Interviewer: How does a binder grip a surface that mixes charged arginines with small alanines and larger nonpolar side chains? That is the problem on the bacterial UPF0102 protein HRUBRA_02194.

The target: MPNGDDYEAATARWLAARGSRILTRNYRCRAGELDIVALAGGQLRFVEVRARSNPRFASAAASVDARKQDRLRRTAAHFLACRWRGAMPPCRFDVVVWEPDAQSGKLRPRLIENAF

The starting nanobody: QVQLVETGGGLVQAGGSLRLSCAASGRTLSNFIVAWFRQAPGTEREFVALIFGDDGTDYADSVKGRFVISRDNDKNMAYLQMNSLKSEDTAIYYCGAFGFVGLANGKGQRPYDYWGQGTQVTVSS

Predicted starting complex, target first:
């Protein structure tokens, strides 16, 4: 199984294949970390990458608790303040979960748009 | 709606100090990231410093150790203490406030930013 860095790279490639421009990965500040920052159709997307080998926890893997949500929002605001030029774009926070496909058992990505 | 007004700019000799203030009205700054930016003629706006709601801070490398950002939530004010000023610090300084608001339909978030009019800082040799 690939390590966590491999899933982030795979997610970036998967998003790019679907028309996203990857602006940065592993953006960090005092408030936290953003796994992937991408741009698609004029919308900024802050993507959290998760991997699960056990499908029993798939729904739990998709949820982001309130403290993590706050850290992600604060880190995204830091990115916008420090790295973004021009008018503020609409944005959303997404989760990509890598979990076993029920038929094949192979890990496949699933995008959860507007996770919070 | 938030209105931001910067004060404290002016002319100062190199090596001197200035304290910029950013006064907010409408909503409290405690829910925002507050940041200072600067822009010299013919250049793009440059990040200077920011402060989070929990008073964590970050600085551009060019000002680290010389500038200190702070805020007073009771007065709804943010400050930029600028020490050991250099001629390359000459610029218009802007205060900005940044945050997110959830969309009414629950389908994402709208980032927002508010900016002041700017205050001129001129550092002479």
């Amino acid at each position: 199984m690939p390590n966590g860095d491999d899933y982030e790279a795979a997610t970036a490639r998967w998003l790019a294949a679907r028309g996203s421009r990857i602006l940065t990965r592993n953006y960090r500040c005092r408030a936290g970390e953003l796994d992937i920052v991408a741009l698609a159709g004029g919308q900024l997307r802050f993507v959290e990458v998760r991997a699960r080998s056990n499908p029993r926890f798939a729904s739990a893997a998709a949820s982001v608790d309130a403290r993590k949500q706050d850290r992600l929002r604060r880190t995204a605001a830091h990115f916008l303040a420090c790295r973004w030029r021009g008018a503020m774009p609409p944005c959303r926070f997404d989760v990509v979960v890598w979990e076993p496909d029920a038929q094949s058992g192979k890990l496949r990505p699933r995008l959860i748009e507007n996770a919070f | 709606q938030v209105q931001l007004v910067e004060t404290g700019g002016g002319l100062v000799q190199a090596g001197g100090s200035l304290r910029l203030s950013c006064a907010a009205s409408g909503r409290t700054l405690s829910n925002f990231i507050v940041a200072w930016f600067r822009q010299a003629p013919g250049t793009e706006r440059e990040f200077v410093a920011l402060i989070f709601g929990d008073d964590g801070t970050d600085y551009a490398d060019s000002v680290k150790g010389r500038f200190v950002i702070s805020r007073d939530n009771d007065k709804n004010m943010a400050y930029l203490q600028m020490n050991s000023l250099k001629s390359e610090d000459t610029a218009i300084y802007y205060c900005g406030a940044f945050g997110f608001v959830g969309l009414a339909n629950g389908k994402g978030q709208r980032p927002y930013d508010y900016w002041g009019q700017g205050t001129q800082v001129t550092v002479s040799s």

Designer: The site spans a helix and neighbouring strands and loops. All structures and binding outcomes here are computed, not measured. Numbering runs sequentially along each chain, without an antibody scheme. Each round makes replacements in the nanobody's best version so far, the template.

Interviewer: Should G108Y, in CDR3, be considered a gain-of-binding variant?

Designer: Yes, it is predicted to gain binding, and becomes the template. Glycine's backbone hydrogen bond to target N114 gives way to tyrosine packing on target P90. Binder K107 now bonds to N114, so the loop may add ring contact without sacrificing that link.

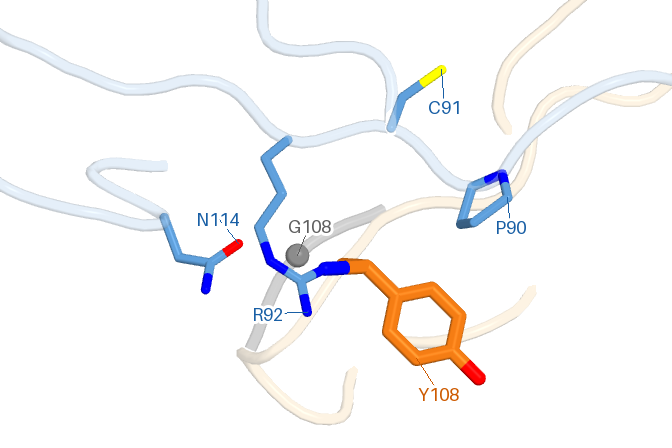
G108Y near target P90 and N114, with the old side chain gray, the new one orange and target residues blue. Dashes in these pictures mark polar contacts in a single prediction; the text counts only contacts that most of the models share.

Interviewer: Predict the outcome of F100V on complex formation.

Designer: It is predicted to be strongly disfavoured. This CDR3 phenylalanine reaches from target R73, A76, A77 and L80 on the helix to C91 and F93 on a strand. With valine no reliable pose emerges, perhaps because this template depends on that reach.

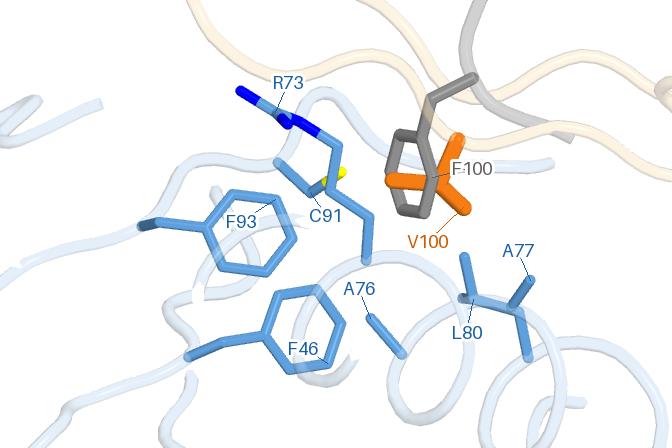
F100V among target A76, A77, L80 and F93.

Interviewer: Does K107Q+Q109I+P111V tend to improve or spoil binding?

Designer: It spoils predicted binding badly. In the template's CDR3, K107 bonds to target N114, Q109 to the backbone of target C91 and F116, and P111 rests against target L80, M88, P89 and C91. The variant has no dependable pose, and no single replacement can be blamed.

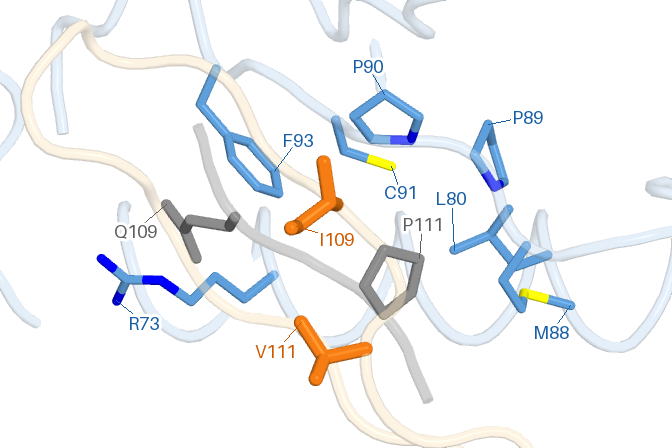
Q109I+P111V laid onto the template's pose, near target M88, C91 and F93.

Interviewer: Would the nanobody bind better or worse after F52W+T57S+Y108R?

Designer: Worse, the prediction says. In CDR2, F52 lies against target C29, A31, R74 and H78, and T57's backbone bonds to target R30; Y108 covers target P90. Tryptophan might crowd its site, but the variant's placement is too uncertain to tell.

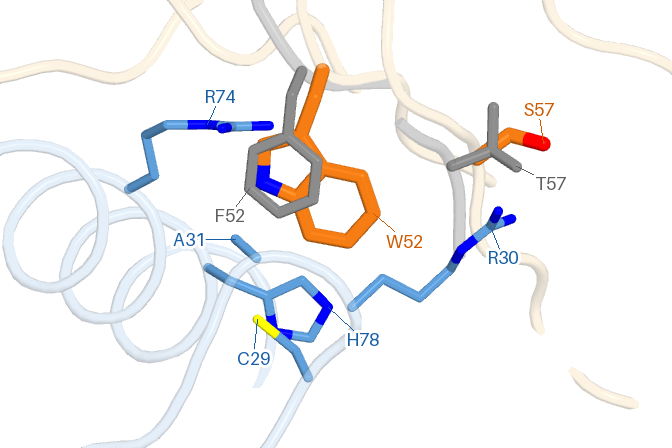
F52W+T57S beside target R30, A31 and H78.

Interviewer: Is the effect of F100V+G102P+D113R on affinity positive, negative or null?

Designer: Strongly positive in the prediction, giving a new template. V100 keeps target R73, A76, A77 and F93 but releases L80 and C91. P102 meets target R73, where glycine had no stable contact. Binder R113 retains aspartate's contact with target M88 and adds a hydrogen bond to target G86's backbone, though several hydrogen bonds disappear elsewhere. Since F100V alone fares poorly, its companions apparently compensate, perhaps through proline's stiffness or arginine's reach.

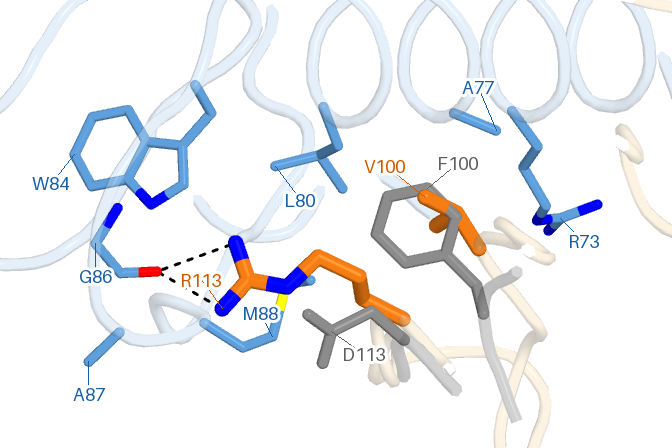
F100V+D113R with target R73, A77, G86 and M88.

Interviewer: Does I33L+K107R+Q109V count as a gain of binding?

Designer: Yes, a predicted gain, and it is carried forward. In CDR1, leucine keeps isoleucine's contact with target H78 but leaves A77. R107 bonds to the backbone of target E113 and N114, where lysine only grazed the surface. V109 gives up glutamine's hydrogen bonds yet stays against target C91 and F93, a nonpolar patch that plausibly suits it. The credit cannot be divided.

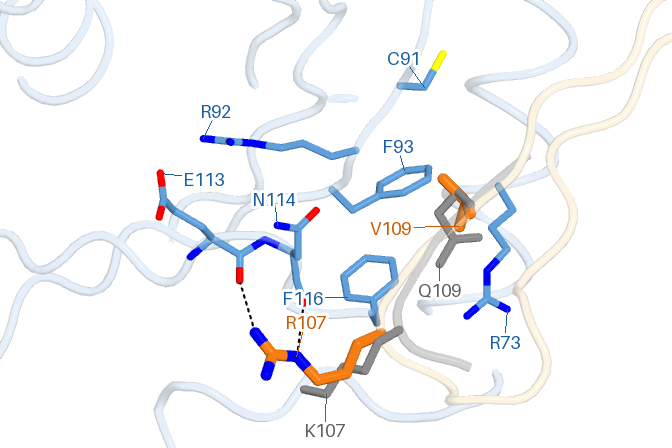
Q109V+K107R near target C91, F93, E113 and N114.

Interviewer: What does L33T do to complex formation?

Designer: It is predicted to disfavour it severely. Leucine leans on target H78, whereas threonine yields no trustworthy pose. Being shorter and more polar, it probably covers that ring less well than leucine or isoleucine.

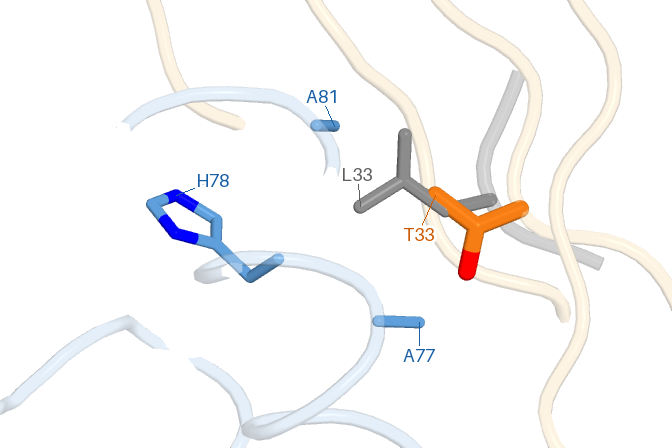
L33T beside target A77, H78 and A81.

Interviewer: Does Y108G improve or spoil binding?

Designer: It improves predicted binding, so the template returns to glycine. Tyrosine now rests on target N114; glycine instead forms a backbone-to-backbone hydrogen bond with target F116. Binder F98 also gains target L80, and V109 gains target R73. The preference has reversed, presumably because the surrounding loop has changed.

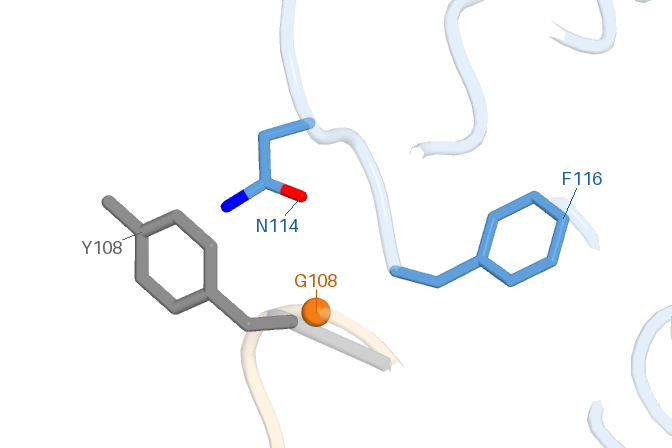
Y108G next to target N114 and F116.

Interviewer: Better or worse after F98M+P111Y+Y112M?

Designer: Much worse, as modelled. M98 adds target A77 and M88 to phenylalanine's L80 and A81. Y111 leaves proline's place on target M88 and reaches the helix, bonding to R73's backbone, while M112 loses a faint touch on M88. The pose shifts and binder L33 slips off target H78, so the new contacts may come at the expense of the overall fit.

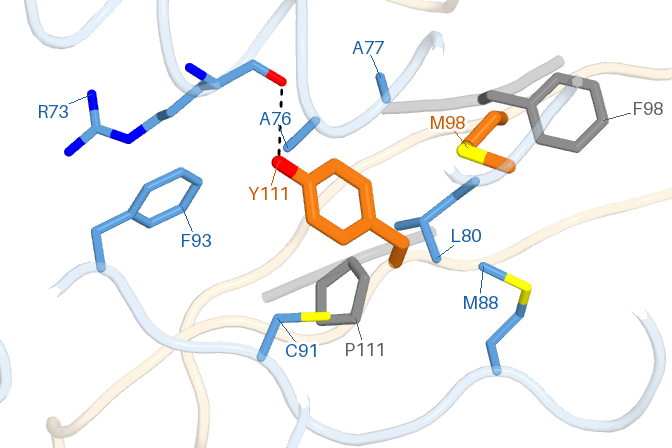
P111Y+F98M among target R73, L80, M88 and C91.

Interviewer: And P111Y alone: positive, negative or null?

Designer: Strongly negative for predicted affinity. Proline touches target M88 and C91; tyrosine keeps only M88, and binder F98 loses target L80. A compact, rigid ring seems to seat this part of CDR3 better than a long aromatic side chain.

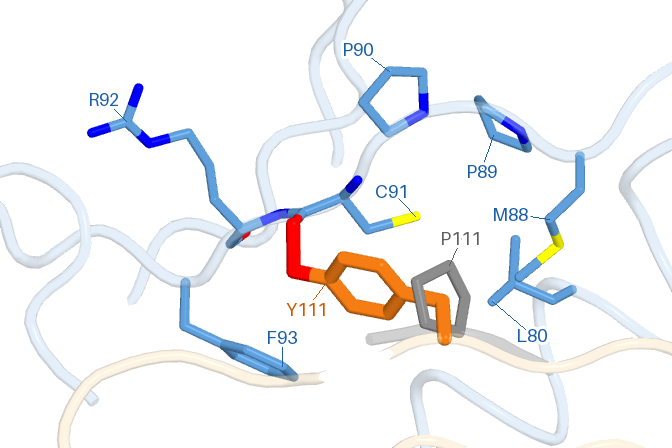
P111Y near target L80, M88 and C91.

Interviewer: Is G108P a gain-of-binding variant?

Designer: No, a large loss is predicted. Proline touches target Q43, P90 and R92, but glycine's bond to target F116 vanishes, and binder V109 leaves target R73 and C91. Proline has no backbone NH and restricts the chain's shape; either could disturb this loop.

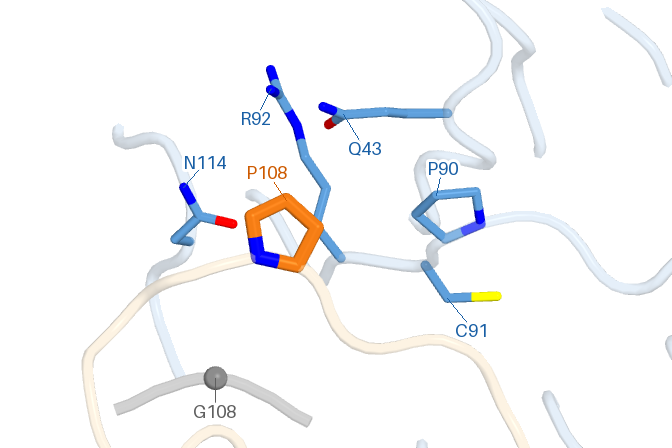
G108P near target Q43, P90 and R92, with the old binder laid onto the new pose.

Interviewer: How should G53S+V100I+V101A affect complex formation?

Designer: It is predicted to be disfavoured. S53 and A101, at previously uninvolved positions, brush target R74 and R73 respectively. I100 adds target L80 to valine's contacts. However, the salt bridge from framework E44 to target R85 is lost, which may outweigh the extra packing.

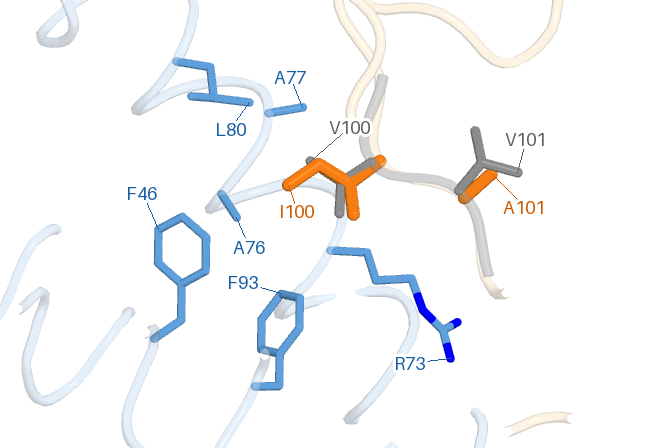
V100I+V101A by target R73, A77 and L80.

Interviewer: Does L50T+F98Y+V100F tend to help or harm binding?

Designer: It greatly harms predicted binding. In CDR2, T50 only skims target H78, which leucine packed against. Y98 adds target M88, and F100 regains target L80, C91 and F93. Meanwhile binder D54 loses its salt bridge to target R74, and V109 leaves target R73 and C91. The large ring may compete with V109, but it is not tested alone here.

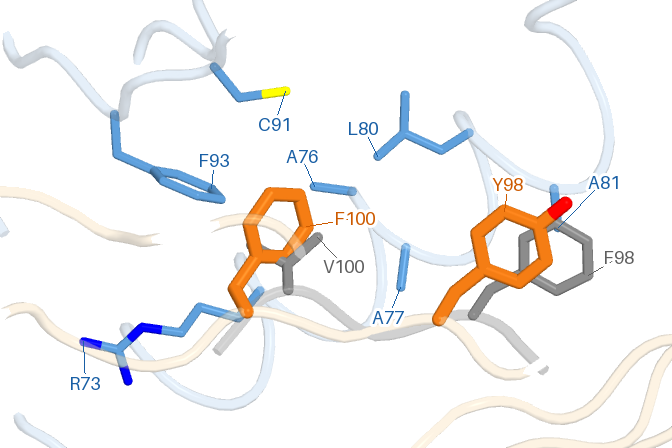
V100F+F98Y against target L80, A81, C91 and F93.

Interviewer: Would binding be better or worse with L50I+F52S+F98Y?

Designer: Far worse, by prediction. I50 keeps target H78 and adds C82, and Y98 keeps L80 and A81. S52, though, abandons phenylalanine's contacts with target C29, A31 and H78, and D54's salt bridge breaks. Losing that aromatic cover is a plausible contributor.

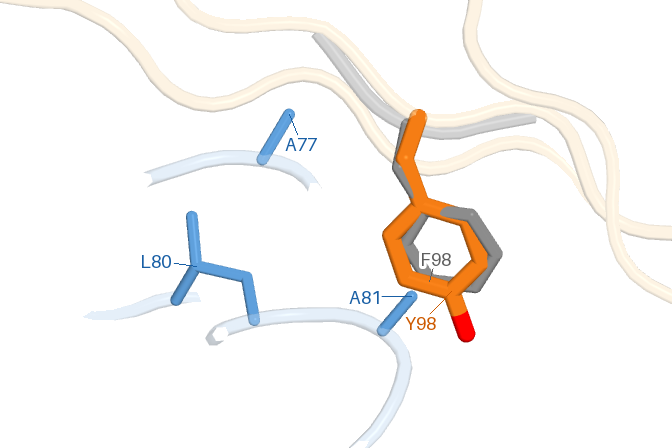
F98Y beside target A77, L80 and A81.

Interviewer: Which way does L50I+F98Y+G99R move affinity?

Designer: The predicted effect is strongly negative. I50 and Y98 touch the same target residues as their predecessors. R99 finds no steady partner, where glycine sat near target A77, and binder V109 loses target R73. These contacts do little to explain so large a drop. F98Y recurs in poor variants, but never alone.

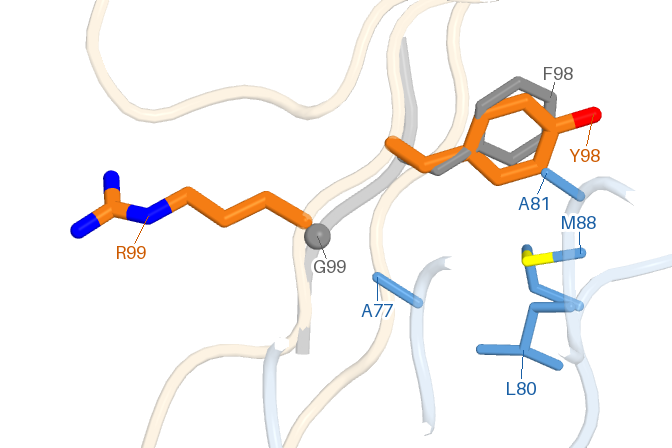
F98Y+G99R near target A77, L80 and M88.

Interviewer: Should D54T+F98M+G106S be considered a gain?

Designer: No, it is predicted to lose binding. Uncharged T54 cannot keep the salt bridge to target R74, M98 holds target A81 but not L80, and S106 loses glycine's slight contact with target F116. Binder G108's bond to F116 also goes. Any of these could contribute.

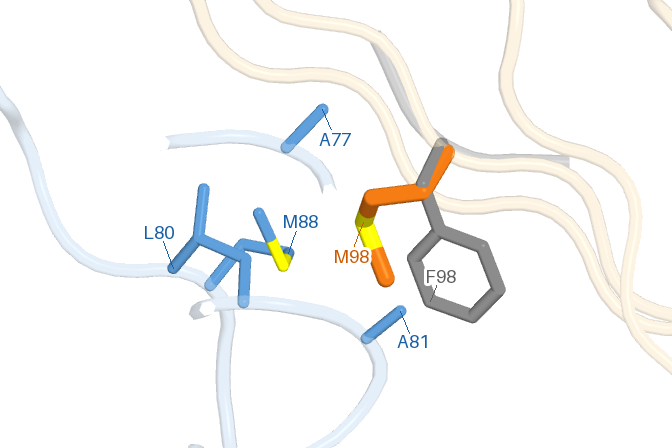
F98M next to target L80 and A81.

Interviewer: Which design comes out best overall?

Designer: The template from round eight, carrying I33L+F100V+G102P+K107R+Q109V+D113R. It has a confidently modelled interface and is predicted to bind far better than the start.

Its sequence: QVQLVETGGGLVQAGGSLRLSCAASGRTLSNFLVAWFRQAPGTEREFVALIFGDDGTDYADSVKGRFVISRDNDKNMAYLQMNSLKSEDTAIYYCGAFGVVPLANGRGVRPYRYWGQGTQVTVSS

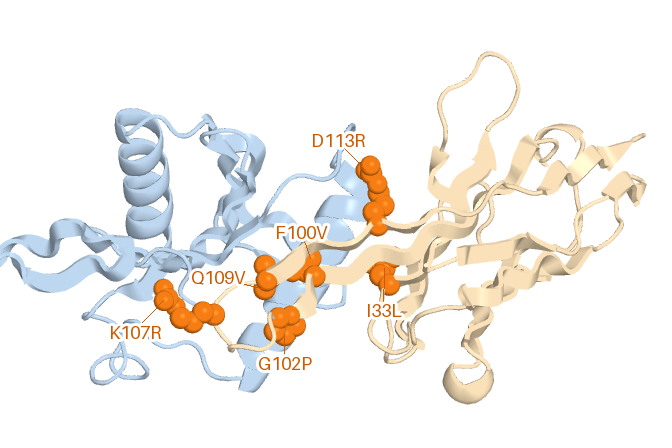
The final complex, with the target pale blue, the binder pale orange and side chains that differ from the start as orange spheres.

Interviewer: So what does this target want from a binder?

Designer: The predictions favour nonpolar cover along its helix: binder L33, L50 and F52 around target H78, F98 on L80 and A81, and a compact V100, accompanied by P102, near R73. Beside the helix they favour small nonpolar side chains, with binder V109 on target C91 and F93, and P111 on M88 and C91.

Polar links complete the favoured arrangement. Acidic binder residues E44 and D54 pair with target R85 and R74, binder R113 reaches target G86's backbone, and G108, in this loop, bonds to F116.

The clearest things to avoid are threonine at binder position 33, tyrosine at 111, proline at 108, and shrinking 100 without supporting changes. Evidence against altering 50, 52, 54 and 98 is less direct, since those replacements come only in combinations. Throughout, extra contacts alone do not guarantee better predicted binding, and a residue's value depends on its neighbours.